Interviewer: The target is DNA-directed RNA polymerase subunit Rpo11 from Nanoarchaeum equitans: MITIPTEVKILEETDNLIKVQFKGETHTLFNALKEIAYTINGVKKAAYFIEHPLKDNNYFIIETDGSIKARDALIQALKKLKEELLNFKDWYYSNL

The starting minibinder is: MMSKLERKILKRFLSIFKQAVRIAILMKKNGIPEDEEFELIEKLLNEAYKALENEDEEKFLKKLKKI

Modelled complex:
């Protein structure tokens, strides 16, 4: 059975900082989001923290430099991740 | 034929994709604007994943193509 995050909470948000909690196993997702976030102009910091496996106190944080809202940077990172996954799907079909 | 290694890699990839789509759905519910059909995509990903678990390569490919 796949463990899928069942909720997200915004723990902290300003114009240039967003900190979101993702419940569930998200370690691989956080790595991908972090790498993608650094490809977005205006992102100063992207990081994640996994406190304890049994507590689900995992969170992801983005800080921006003022040229883009942190919330918008997170949305863009999620959209870019979706696009990369769709590109992988298309590649798989081309290599059948 | 899909090898055991290929199935493992594809299941891992689909799991990541499902997690990303699920987060987008949850962010939409929390008031972050989003106009994509993530709920349909999540359903198709779940079906593709189950087809991989059942070693039903033909069903996997059909579901994956719809995404």

Designer: Every structure and binding effect we discuss is a computational prediction, not a measurement.

Interviewer: Would ordering M27L give me a better binder than I have now?

Designer: Yes, a far better one is predicted, and it becomes the template, the design we build on. The starting binder has no reliable placement on the target. In the mutant, L27 in the binder's first helix settles against target V8, V20 and L74. Branched leucine probably fits this hydrophobic patch between strands and helix better than flexible methionine does.

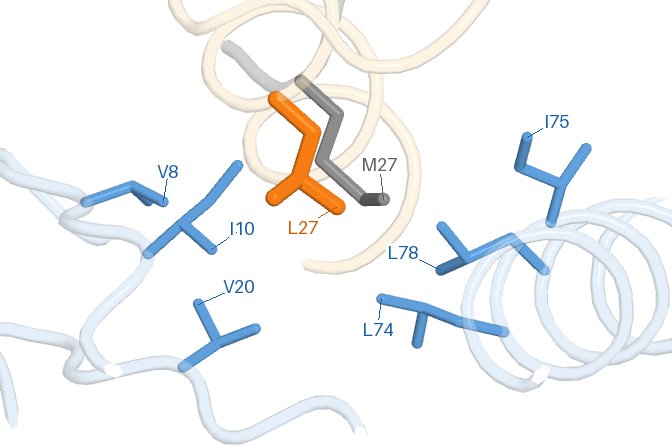
M27L beside target V8, V20 and L74, with the old side chain gray, the new one orange and target residues blue. Each close-up shows one of several predicted models, with close polar atoms joined by dashes; some don't hold up in repeat predictions, and the text doesn't count them.

Interviewer: Is the D35H mutant expected to keep, gain or lose binding?

Designer: It is expected to keep it, so the template stands. The aspartate, in a binder loop, forms a salt bridge with target K79, which histidine only grazes. That charge pair seems dispensable, though a new hydrogen bond from binder Q19 to target E25 may compensate.

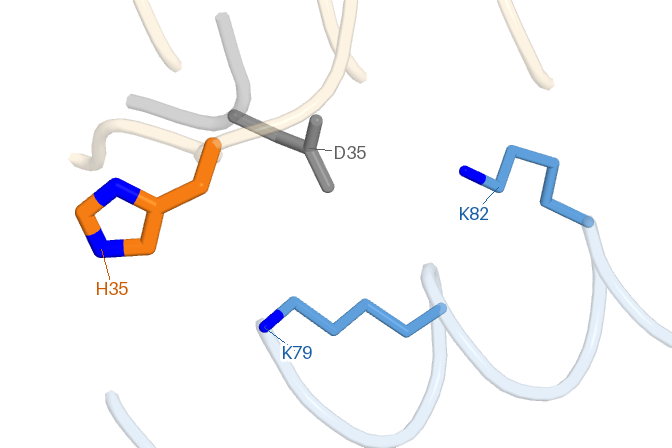
D35H with target K79 and K82.

Interviewer: Is I16M a gain or a loss, in your view?

Designer: Probably a loss, as modelled, so isoleucine stays. From the first helix, I16 rests on target T28 and L29. Methionine keeps T28 but trades L29 for target A32, while binder I23 loses target F30. The longer chain may disturb the neighboring hydrophobic packing.

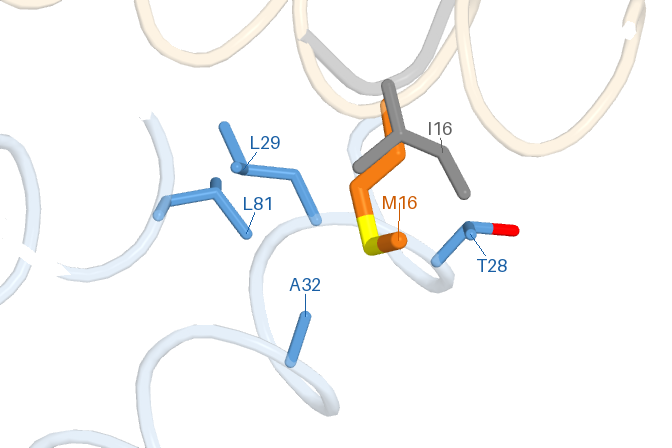
I16M with target T28, L29 and A32.

Interviewer: Does R22M make this a better binder?

Designer: Yes, it is predicted to, and it joins the template. Both side chains lie against target I4 from the first helix. Methionine plausibly suits that nonpolar partner because it covers it without bringing a charge along.

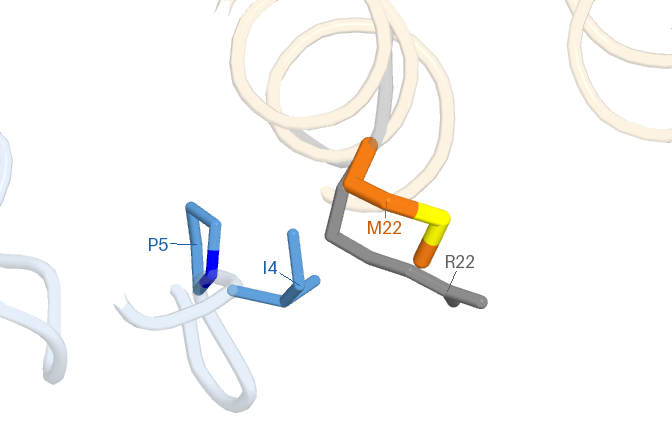
R22M with target I4 and P5.

Interviewer: For M2I, which way does binding move, if at all?

Designer: No real change is predicted, and the template keeps methionine. Either residue, in the binder's opening loop, only brushes target Y92, so its shape seems to matter little.

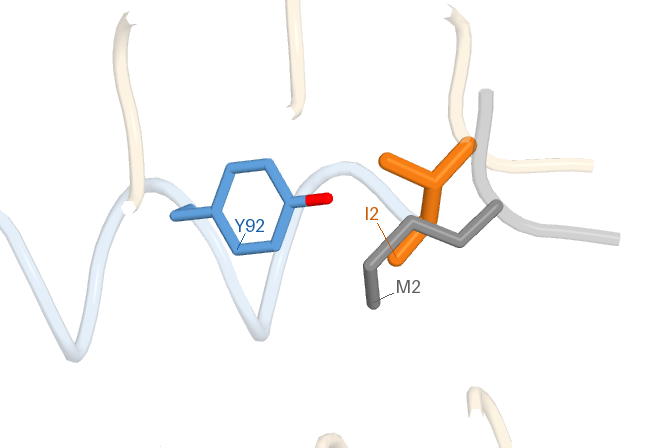
M2I with target Y92.

Interviewer: Would I get a better binder by ordering L64R?

Designer: No, a far worse one is predicted, and we leave it behind. L64, in the binder's third helix, leans on target K89 and Y92. With arginine, the binder no longer has a dependable pose. A charged group is probably hard to accommodate where leucine meets an aromatic ring and a lysine.

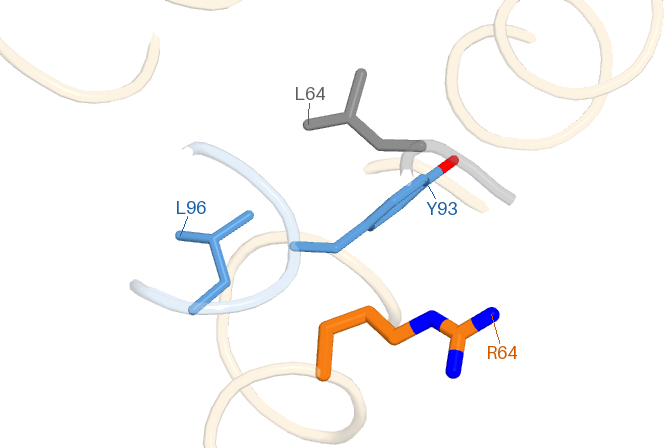
L64R with target Y93 and L96, the old binder overlaid on the new pose.

Interviewer: Should I expect F17R to keep, gain or lose binding?

Designer: Expect a large loss, so phenylalanine stays. F17 in the first helix covers target L85 and L86, whereas the arginine mutant cannot be placed with confidence. The likely cause is replacing a hydrophobic ring with a charge that those leucines cannot satisfy.

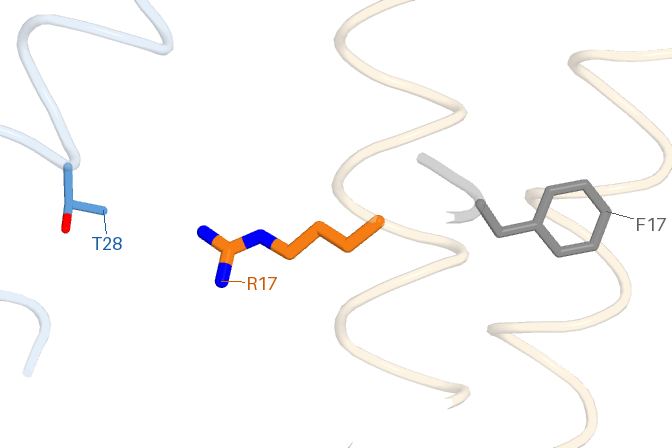
F17R with target T28, the old binder overlaid on the new pose.

Interviewer: Do you see L61K as a gain or a loss?

Designer: The prediction is a probable loss, and the template is unchanged. Leucine and lysine both reach target L96 from the third helix, but lysine may be a poorer partner for a nonpolar side chain. Farther off, binder L27 and N30 both lose their hold on target V8, so the cause may not be local.

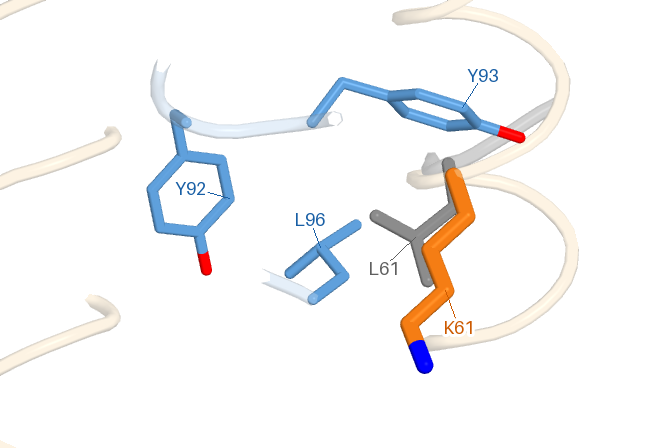
L61K with target Y92, Y93 and L96.

Interviewer: Does L64F improve the binder?

Designer: Yes, slightly, in the prediction, and it enters the template. Phenylalanine keeps leucine's contacts with target K89 and Y92 and adds Y93. An aromatic ring seems well suited to these tyrosines, extending the nonpolar surface that arginine presumably disrupts.

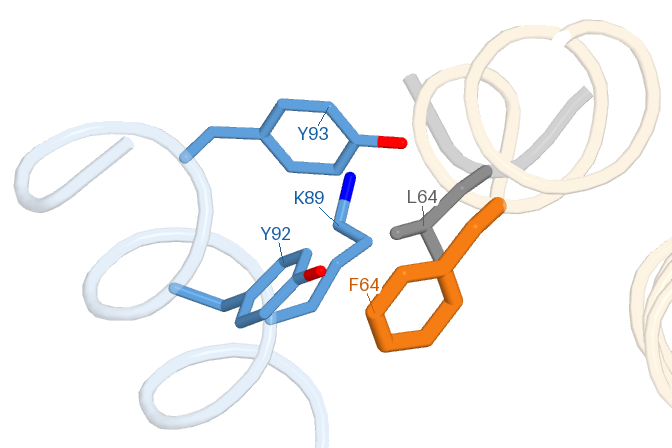
L64F with target K89, Y92 and Y93.

Interviewer: For L27T, what is the direction of any change?

Designer: Downward: predicted binding deteriorates, so leucine remains. Threonine gives up target V8 and L74 for R71 and I75, with a backbone hydrogen bond to R71. The pose shifts, separating binder A20 from target L81 and binder M22 from target I4. A small polar residue apparently cannot anchor the helix as leucine does.

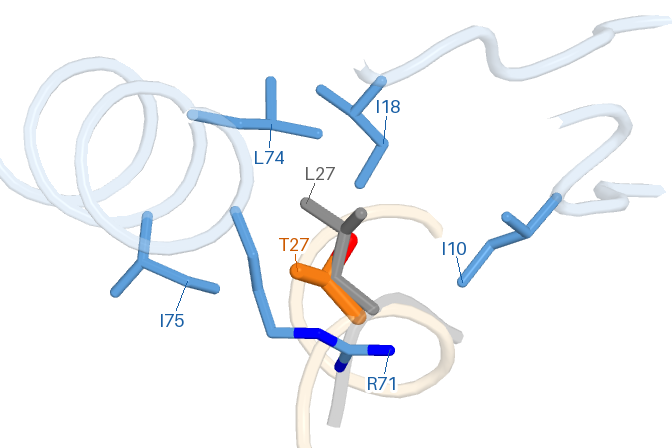
L27T with target R71, L74 and I75, the old binder overlaid on the new pose.

Interviewer: Would ordering M2L, I23L, L61K and K62E together give me a better binder?

Designer: No, an equivalent one is predicted, and none is kept. Binder position 2 still only skims target Y92. In the first helix, L23 retains target F22 and L78 but drops P5, L29 and F30. Binder K61 exchanges target Y92 and Y93 for L96, and neighboring E62 loses a faint contact with Y93. New contacts, including binder S15 with target M1, may offset the losses, but the individual effects cannot be separated.

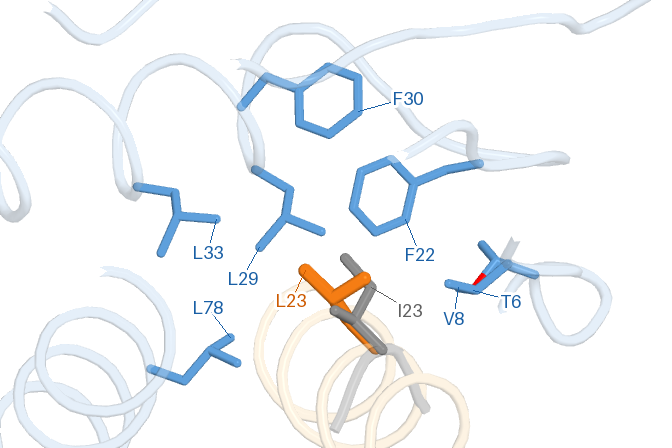
I23L with target F22, L29, F30 and L78.

Interviewer: Is K65M likely to keep, gain or lose binding?

Designer: It is predicted to keep it, and the template retains lysine. Both residues, at the end of the third helix, lie against target Y93 and make backbone hydrogen bonds to target K89 and Y93. Those bonds need no side-chain charge, and methionine plausibly stands in for lysine's slender stem.

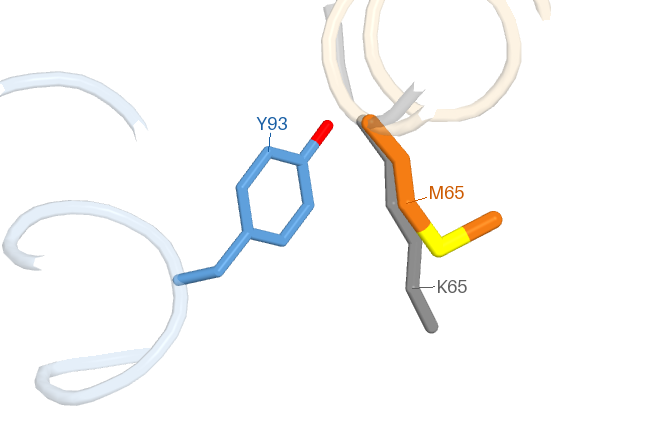
K65M with target Y93.

Interviewer: And is K65Y a gain or a loss?

Designer: A large predicted loss, so it is set aside. Where lysine sits against target K89 and Y93, tyrosine leaves the binder without a convincing pose. Since methionine is tolerated, the bulky ring is a likelier cause than the missing charge.

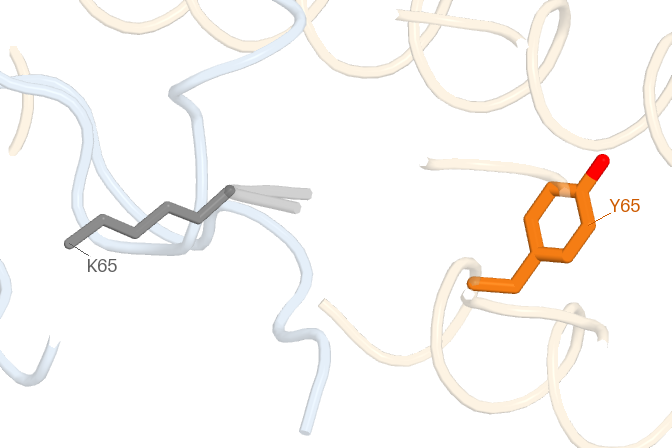
K65Y, with the old binder overlaid on the new pose.

Interviewer: Does I16N make it a better binder?

Designer: No, predicted binding is about the same, and isoleucine stays. In this template I16 touches target T28, while asparagine hardly reaches target L29. Binder Q19 gains a hydrogen bond to target T26. Isoleucine's packing seems to contribute little, so hydrophobicity alone cannot explain why methionine probably does worse.

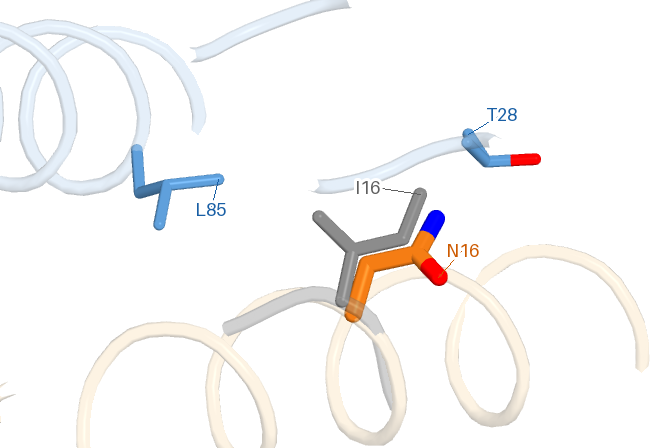
I16N with target T28 and L85.

Interviewer: Which direction, if any, does binding take with F38Y?

Designer: Upward: modelled binding improves, and the template takes the tyrosine. Both rings, in the binder's second helix, rest on target K82, which binder F17 now also reaches. A hydroxyl may suit the polar surroundings of a lysine, but no new hydrogen bond appears, so the contacts do not fully explain the gain.

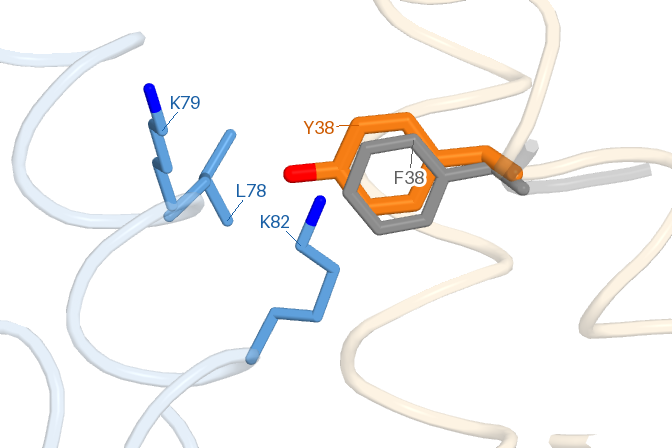
F38Y with target L78, K79 and K82.

Interviewer: Would a mutant with M22Y, I23L, I32F and L61K be a better one to order?

Designer: No, it is predicted to bind worse, and the template stands. Binder Y22 keeps target I4 but loses P5, and binder L23 loses target P5 and F22. Binder K61 gives up leucine's packing on target Y92 and Y93 and its backbone hydrogen bond. In the binder's loop, F32 adds target I18, R71 and L74 to I10 and I75. The losses may outweigh that broader contact, though no single mutation can be blamed.

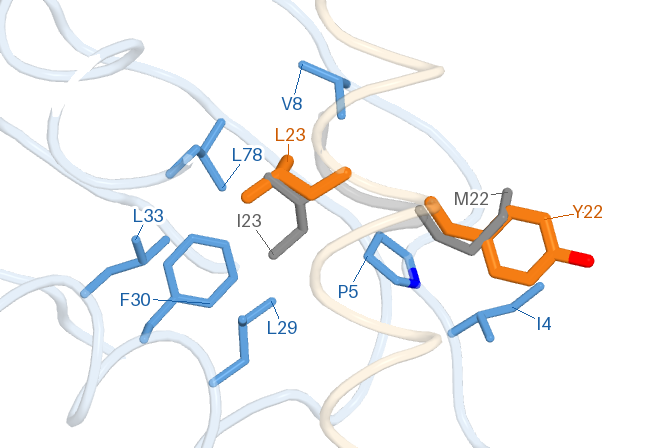
I23L and M22Y with target I4, P5, L29, F30 and L78.

Interviewer: Do you expect N30E to keep, gain or lose binding?

Designer: I expect it to keep it, so asparagine remains. At the end of the first helix, N30 hydrogen-bonds to the backbone of target V8. Glutamate lacks asparagine's donor group and instead lies along target V8, K9 and I10, apparently an even trade.

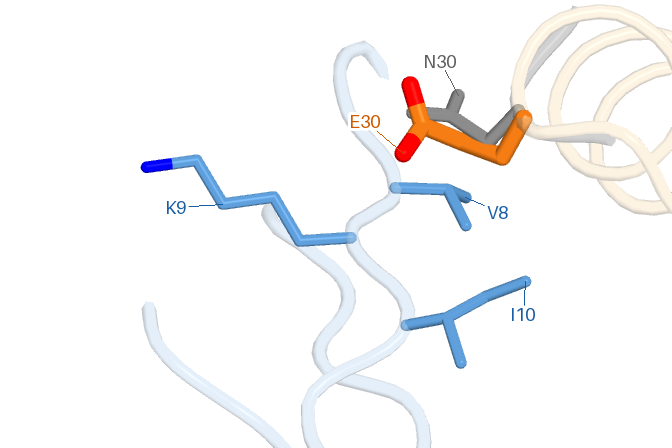
N30E with target V8, K9 and I10.

Interviewer: Taken together, are M1H, I16F, D35E and E57D a gain or a loss?

Designer: A predicted gain, and all are carried forward. I16 only grazes target I2 and L29 in the template, whereas F16 nestles against target T28, L29 and L85. Binder positions 1 and 35, in loops, and 57, in the third helix, make no lasting target contact before or after. Elsewhere, binder I32 gains target R71 and binder I41 gains target K82. The ring filling hydrophobic space is a plausible explanation, but no mutant isolates it.

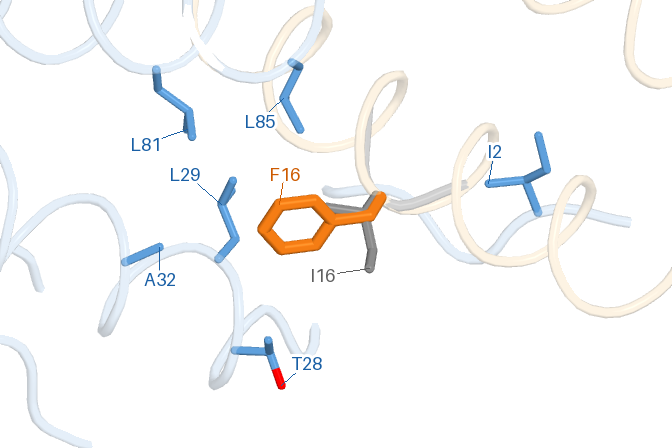
I16F with target T28, L29 and L85.

Interviewer: Which design comes out best overall?

Designer: That mutant, which combines M1H, I16F, R22M, M27L, D35E, F38Y, E57D and L64F. It has a confidently modelled interface and is predicted to bind far better than the start. Its sequence is: HMSKLERKILKRFLSFFKQAVMIAILLKKNGIPEEEEYELIEKLLNEAYKALENEDDEKFLKKFKKI

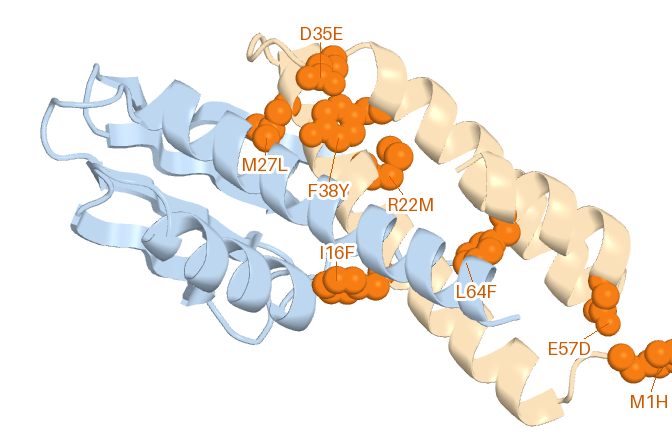
The final complex, with the target pale blue, the binder pale orange and side chains that differ from the start as orange spheres.

Interviewer: What does this target want from a binder?

Designer: The predictions favor a long hydrophobic face on the first helix. That means leucine at 27 against target V8, V20 and L74, phenylalanine at 17 against target L85 and L86, and methionine over arginine at 22, beside target I4 and P5. Binder F13 and I23 extend that face, and phenylalanine at 16 may help. Along its edge, binder Q19 and N30 hydrogen-bond to the target's backbone, though the bond from N30 is replaceable.

On the other helices, they favor tyrosine at 38 against target K82, phenylalanine at 64 beside target Y92 and Y93, and a slender, flexible side chain at 65. Binder positions 2 and 35 tolerate the changes tried. The predictions argue most strongly against arginine at 17 or 64 and tyrosine at 65, and also against methionine or threonine at 27 and, less certainly, methionine at 16 or lysine at 61.